Client: The target is pyrroloquinoline quinone biosynthesis protein D from Hyphomicrobiales.

Target sequence: MRPERITITPQCRPCLPRHVRLRFDDLRGTPIVLAPEKVLWPDEISAAILRLCDGTSSVAEIAAELARTYAAPVEEIETDILAFLQDWSDRLLINVNTDHRVSKARS

Starting nanobody: QVQLVESGGGLVQPGGRLRLSCAASGFPDNNWAGQWYRQSPGTERELVAAISPSGHMTDYGDSVKGRFTISRDNAKTTVYLEMNSLKPEDTATYYCSATDNGIRYWGRGTQVTVSS

The predicted pose of the binder on its target:
């Protein structure tokens, strides 16, 4: 049996896994994603979403921020974000990982 | 079967304008992201512009910002690239691309030539 797929919802708090890093490629002047055994060059829309995936903002909160940035309806932005993050989660390039860290921070 | 068909390429003078179209078919819905890429002989294919499925988020390569506009009409399942203030450096084959569920699709390309 396959491991259970994580479904991305507006309440999820996405973050990049420890092995995936969003950086800026100074030579090309573009965003770059470094992952094990591969390098990805996201477009600026993908990069804008990923920059907000800090593990503390929910998808709904990210959508509100980007809706302001693009002067667009938040519901349609949220749909765009959910589709993007679901694809990246299915490829193990995004985790949903937030409130479980509070108790570890105290120890 | 997904197909992307570009049109609207051609020969144009520097400072001119041109509008490319990419007609998409075979997608079950509009939850695909659209992009335009371009390539000149001897160079790598480069991203020109990207647009989200809703059409509300867009982005551009640095060399075309302020001159090119990507848009989409989801009723016609078509992505557009409006190109203004064209330069000889914009001469390339322009490819429509779409991304859906981790799969990338490519059109066959349309030639844009800016004569100097």
């Amino acid at each position: 049996m396959r491991p259970e797929r994580i479904t991305i919802t507006p309440q999820c708090r996405p973050c990049l896994p420890r092995h995936v890093r969003l950086r800026f490629d100074d030579l090309r002047g573009t965003p770059i994603v470094l992952a094990p055994e591969k390098v990805l060059w996201p477009d600026e829309i993908s990069a804008a979403i990923l920059r907000l995936c800090d593990g503390t903002s929910s998808v709904a909160e990210i959508a509100a921020e980007l809706a302001r940035t693009y002067a667009a309806p938040v519901e349609e932005i949220e749909t765009d974000i959910l589709a993007f993050l679901q694809d990246w989660s299915d490829r193990l390039l995004i985790n949903v990982n937030t409130d479980h860290r509070v108790s570890k921070a105290r120890s | 079967q997904v197909q992307l068909v570009e049109s609207g390429g051609g020969l144009v003078q520097p400072g001119g304008r041109l509008r490319l179209s990419c007609a998409a078919s075979g997608f079950p819905d509009n939850n695909w992201a659209g992009q335009w890429y371009r390539q000149s002989p001897g160079t790598e294919r480069e991203l020109v512009a990207a647009i989200s499925p809703s059409g509300h988020m867009t982005d551009y390569g640095d060399s075309v910002k302020g001159r090119f506009t990507i848009s989409r009409d989801n009723a016609k399942t078509t992505v557009y690239l409006e190109m203004n203030s064209l330069k000889p450096e914009d001469t390339a084959t322009y490819y429509c691309s779409a991304t859906d569920n981790g799969i990338r699709y490519w059109g066959r390309g349309t030639q844009v030539t800016v004569s100097s």

Consultant: All structures and effects on binding here are predictions, presumably reasonable but not measured.

Client: Numbering each chain sequentially, the first trial changes the binder's framework L to F at position 47, A to W at 50 in CDR2, and N to Y at 101 in CDR3. What happens?

Consultant: The design is far less likely to bind, by the model. L47 and A50 originally rest against target D43, while N101 grazes target D87. With the aromatic rings, no reliable pose emerges. Crowding is plausible, but no single mutation can be blamed.

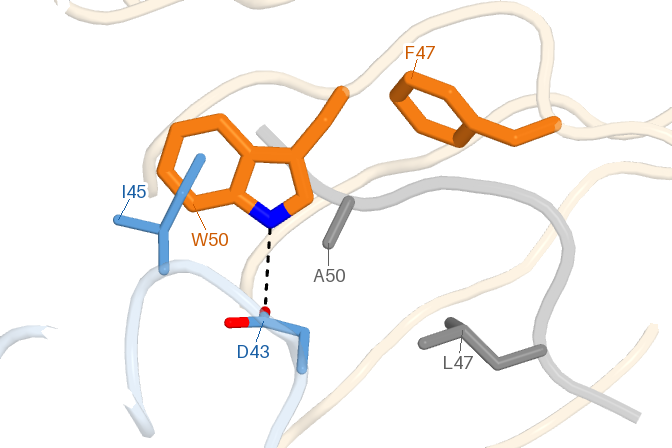
A50W and L47F near target D43 and I45, with old side chains gray, new ones orange and target residues blue. Each close-up shows one of several predicted models, with close polar atoms joined by dashes; a bond that most other predictions lack is treated as absent in the text.

Client: What about L to R at position 47 alone?

Consultant: Predicted affinity is higher, so this becomes the working design. Arginine keeps leucine's contact with target D43 and adds a hydrogen bond to the target's P42 backbone, though binder D59 loses its bond to the target's E44 backbone. A long, positive side chain probably suits this acidic patch.

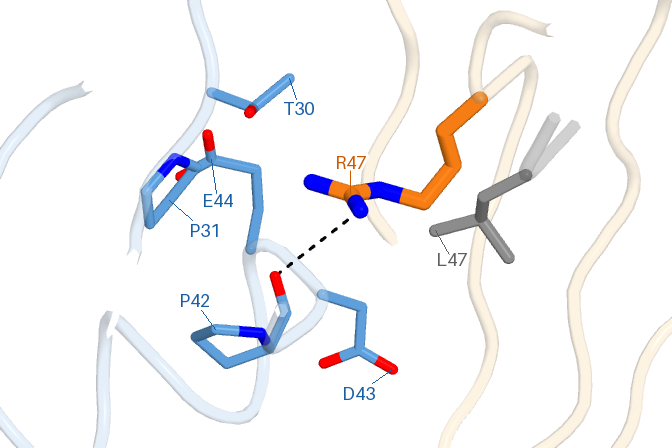
L47R with target P42, D43 and E44.

Client: And A to R at position 50?

Consultant: The modelled interface deteriorates sharply. Alanine lightly touches target D43 and I45, whereas arginine leaves no dependable pose. Despite the nearby acid, there may be too little room.

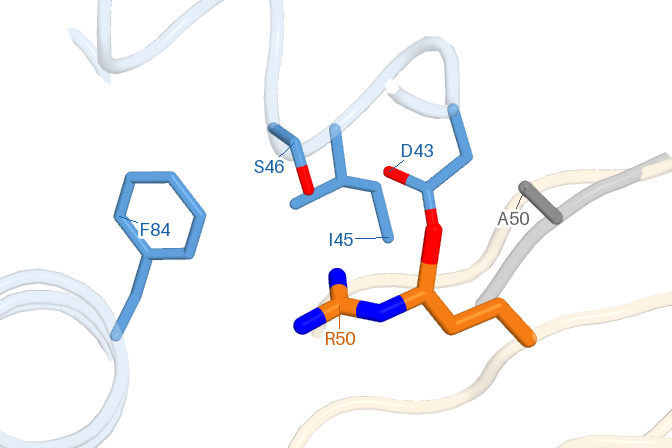
A50R with target D43, I45, S46 and F84.

Client: How does N to G at position 101 fare?

Consultant: Predicted affinity is essentially unchanged, and the working design stays. Asparagine's backbone hydrogen bond to target R91 gives way to a faint contact with target D87. Its side chain seems dispensable.

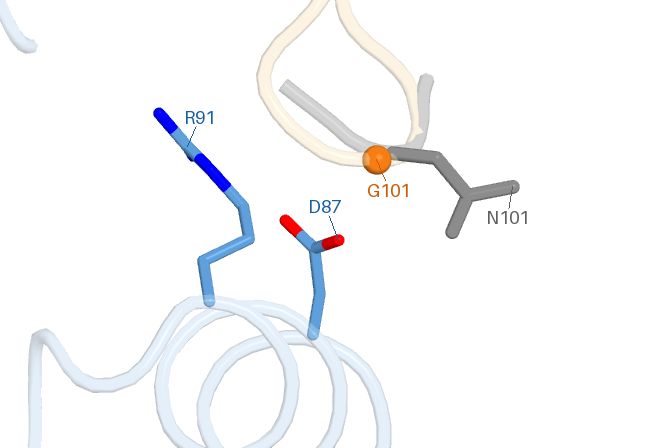
N101G with target D87 and R91.

Client: Suppose we change R to Y at position 47 and, in CDR2, I to L at 51 and S to F at 54?

Consultant: The model finds binding about equally likely, so none is kept. The pose shifts, with Y47 against target E44 and position 51 still only brushing target I45. F54 trades serine's hydrogen bonds to target D80 for packing on D80 and A83. Binder Y37 gains a hydrogen bond to target E44, so gains and losses may cancel.

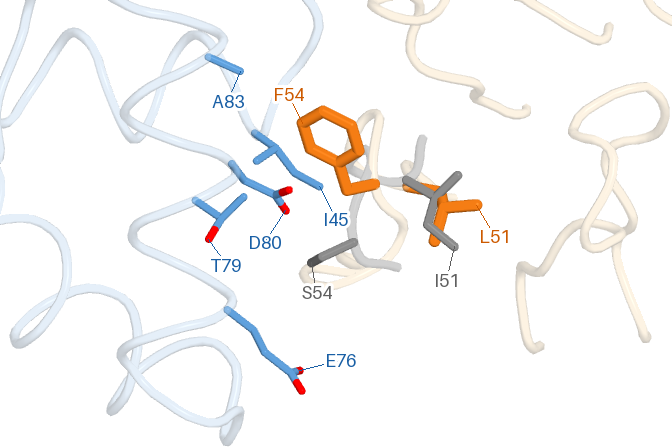
S54F and I51L with target I45, D80 and A83.

Client: Within CDR2, what about S to R at position 52, P to Y at 53 and S to N at 54?

Consultant: This is expected to reduce affinity greatly. Both serines hydrogen-bond to target D80, and the proline lies against it. In the shifted pose, R52 forms salt bridges with target D43 and D80, but Y53 hardly reaches D80 and N54 bonds to the target's E76 backbone instead. Binder H56 also loses its bond to E76. The new salt bridges apparently cannot repay the disrupted fit.

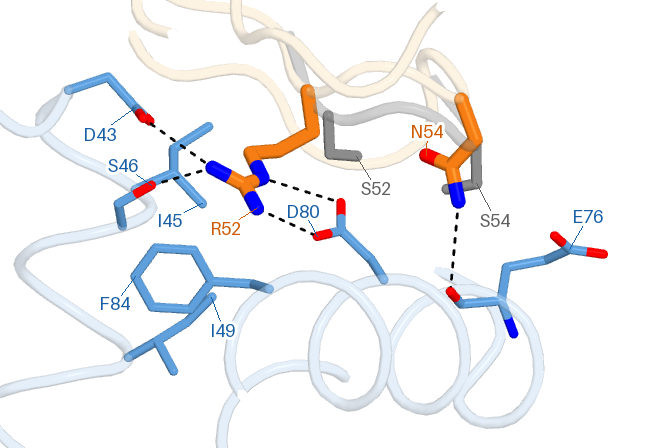
S52R and S54N with target D43, E76 and D80.

Client: Next is H to R at position 56 in CDR2, with N to G at 101 and I to E at 103 in CDR3.

Consultant: The modelled interface improves, and all three enter the working design. R56 retains histidine's packing on target A72, P73 and E76, and turns the hydrogen bond with E76 into a salt bridge. The backbone at 101 bonds to target D87 instead of R91, and E103 just reaches R91, where isoleucine had no stable contact. The salt bridge is a plausible contributor, but its effect is not isolated.

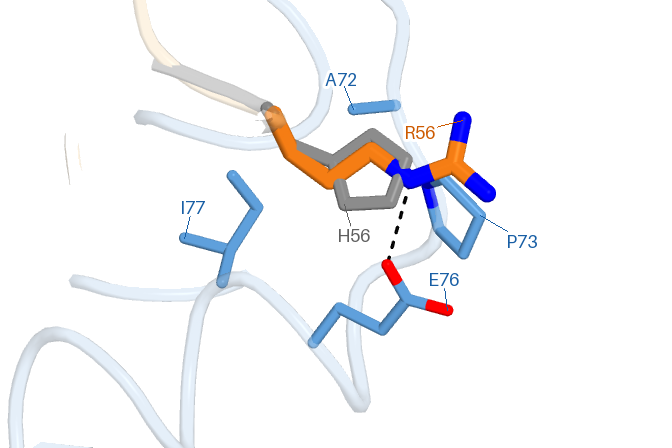
H56R with target A72, P73 and E76.

Client: What does R to T at position 104 in CDR3 do?

Consultant: Predicted affinity is lower. Arginine hydrogen-bonds to the target's W41 backbone, while threonine makes no lasting contact, presumably because it is too short.

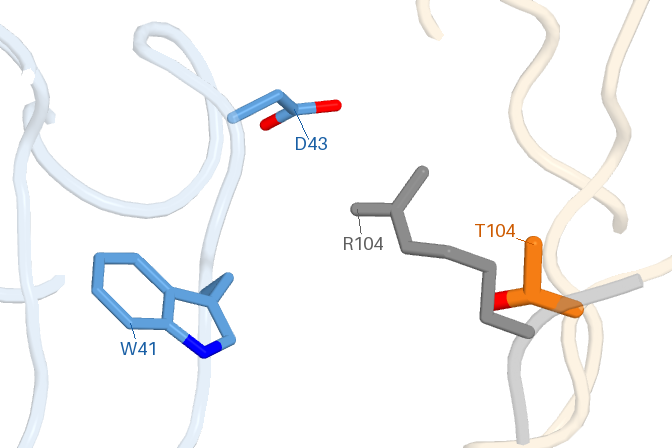
R104T with target W41 and D43.

Client: And D to R at position 100, also in CDR3?

Consultant: It is expected to enhance affinity and is carried forward. Aspartate sits near the like charge of target D87, and removing that repulsion may help. Binder G101 gains a backbone hydrogen bond to target R91, and binder D59 packs on target I45. However, R100 itself lies near positive R91, and binder Q35 loses a bond to target D43, so the contacts explain this only partly.

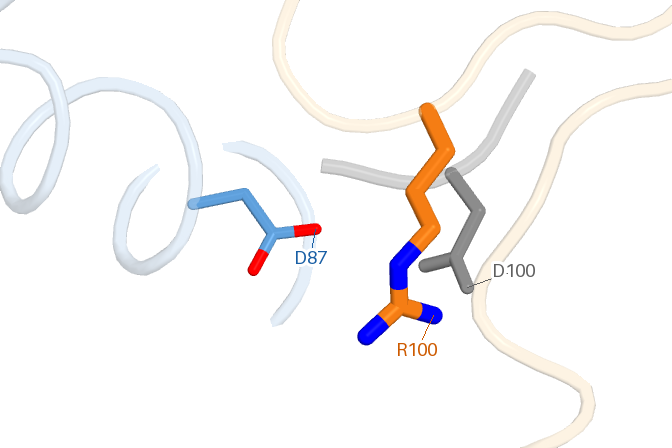
D100R with target D87.

Client: What if we combine R to N at position 47, A to G at 50 and R to K at 104?

Consultant: Predicted affinity hardly moves, and the working design stands. N47 loosens the contact arginine now makes with target E44, and G50 gives up most of alanine's packing on target D43 and I45. K104 leans on target W41 without arginine's hydrogen bond. A new backbone bond from binder G102 to W41 may compensate.

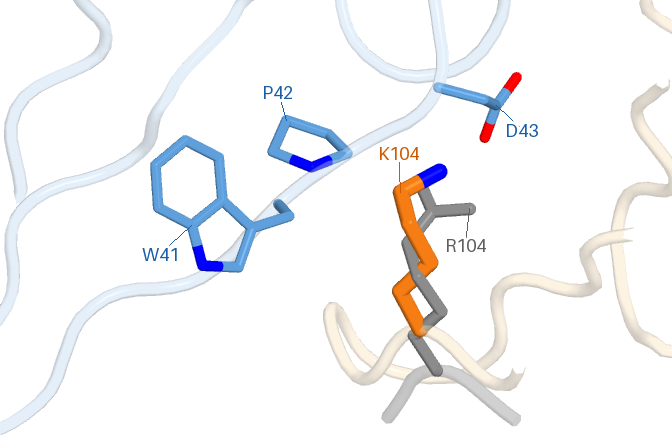
R104K with target W41, P42 and D43.

Client: How about R to G at position 47?

Consultant: Binding becomes much less likely, by the model. Packing on target E44 disappears with the side chain. Since asparagine is tolerated in the previous combination with little contact, that loss alone may not explain so large a drop.

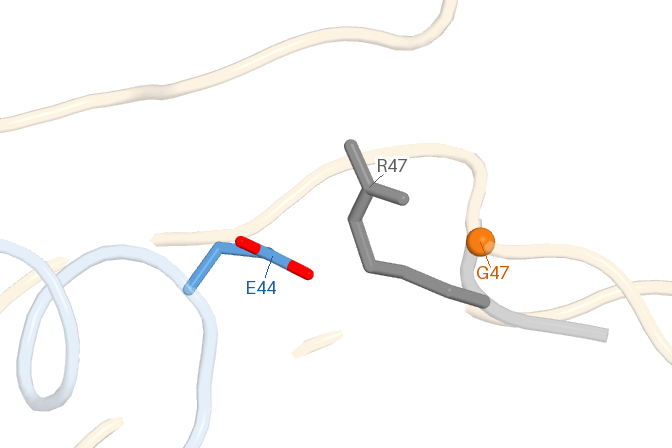
R47G with target E44.

Client: And E to W at position 103?

Consultant: Predicted affinity is far lower. In the current working design, E103 forms a salt bridge with target K38. Tryptophan replaces it with packing on target R91, suggesting that this basic region prefers an opposite charge to a large ring.

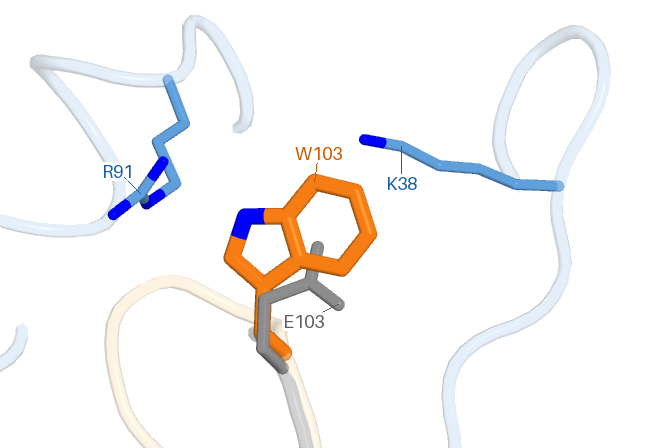
E103W with target K38 and R91.

Client: What follows from N to K at position 31 in CDR1, G to S at 101 and G to P at 102 in CDR3?

Consultant: The modelled interface deteriorates. N31 packs on target A83 and hydrogen-bonds to target D87, whereas lysine only skims A83. S101 bonds to D87 instead of target R91, and P102 bonds through its backbone to R91, where glycine grazed target L40 and W88. Losing the asparagine's contacts or stiffening the loop could be responsible.

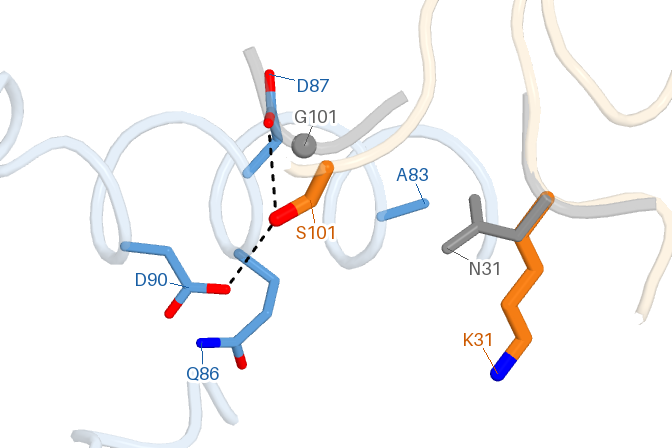
G101S and N31K with target A83 and D87, the old binder laid onto the new pose.

Client: Consider G to A at position 34 in CDR1, R to L at 47 and G to R at 101.

Consultant: Together they are expected to reduce affinity severely. Neither residue at 34 holds a contact, and L47 packs on target E44 as arginine does. R101 keeps the backbone bond to target R91 and adds salt bridges with target D87 and D90, while binder N31 loses its packing on target A83. These contacts do not account for the size of the decline.

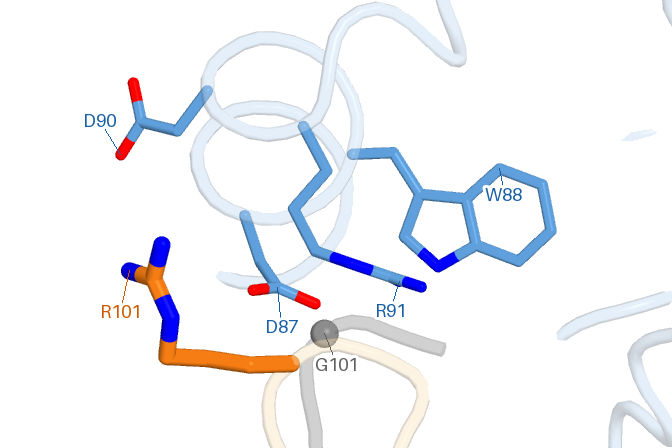
G101R with target D87, D90 and R91.

Client: What about S to H at position 54?

Consultant: Predicted affinity is lower. Histidine preserves the hydrogen bonds to target D80 and adds packing on T79 and D80. But binder R56 loses target P73, and binder M57 loses target L66 and D80. The ring may unsettle its CDR2 neighbours.

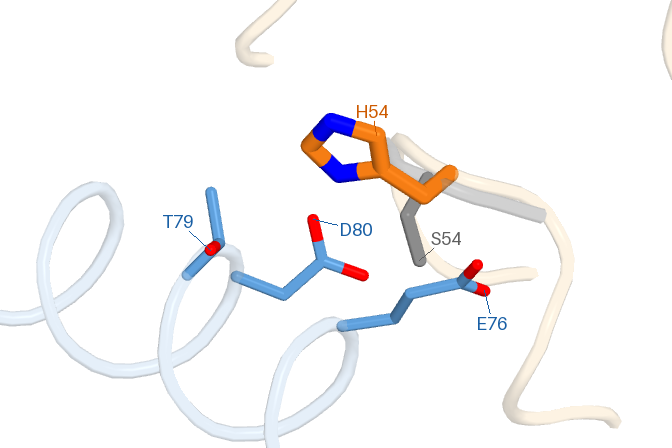
S54H with target E76, T79 and D80.

Client: And N to G at position 31?

Consultant: The model makes this less likely to bind. Glycine gives up both the packing on target A83 and the hydrogen bond to target D87, suggesting that asparagine helps secure CDR1 to that helix.

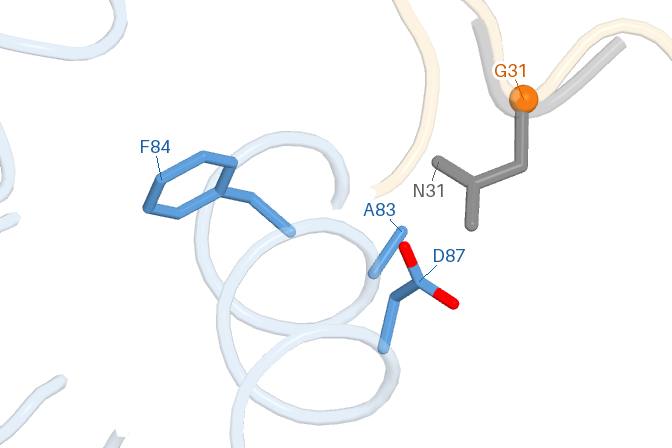
N31G with target A83, F84 and D87.

Client: What does G to L at position 101 do?

Consultant: It is expected to reduce affinity. Leucine packs on target D87, but the backbone bond to target R91 goes, as does binder N31's packing on target A83. A bulky hydrophobic group probably fits poorly among these charges.

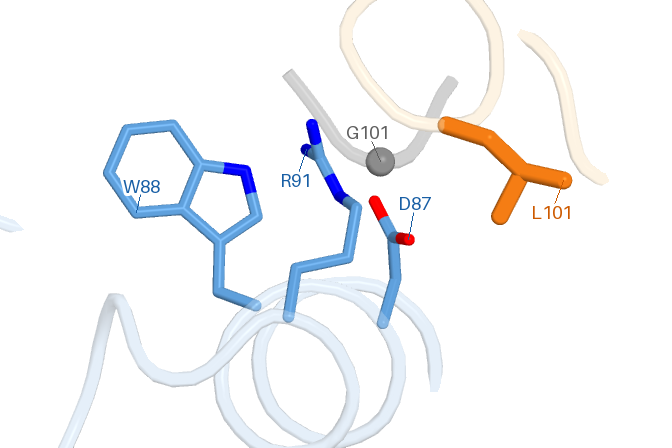
G101L with target D87, W88 and R91.

Client: Which design is best overall?

Consultant: The working design, with predicted affinity far above the start and a confidently modelled interface. It carries L to R at position 47, H to R at 56, D to R at 100, N to G at 101 and I to E at 103.

Final sequence: QVQLVESGGGLVQPGGRLRLSCAASGFPDNNWAGQWYRQSPGTERERVAAISPSGRMTDYGDSVKGRFTISRDNAKTTVYLEMNSLKPEDTATYYCSATRGGERYWGRGTQVTVSS

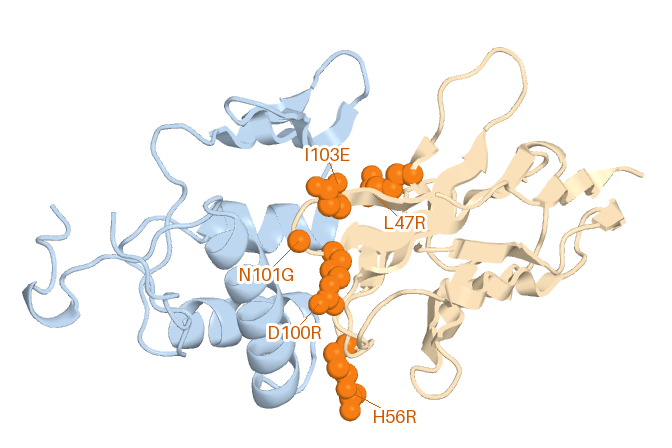
The whole final complex, with the target pale blue, the binder pale orange and side chains that differ from the start as orange spheres.

Client: What does this target want from a binder?

Consultant: The predictions favor matching a largely acidic surface without crowding it. In CDR2, small polar S52 and S54 bond to target D80, and positive R56 pairs with target E76. Binder M57, never varied, covers the hydrophobic patch of target I45, L66, Y70 and I77. Near target D43 and E44, arginine is favored at binder position 47 and a small residue at 50.

Binder N31 supplies a polar group for target D87. In CDR3, the model prefers arginine to aspartate at 100, accommodates glycine at 101, and favors an acid at 103 for target K38 and a long, basic side chain at 104 to reach target W41.

The predictions argue against glycine at 31 or 47, threonine at 104, and bulky replacements at 50, 101 or 103, as well as histidine at 54. Extra salt bridges are no guarantee, since designs that gain them at 52 or 101, alongside other mutations, have much lower predicted affinity.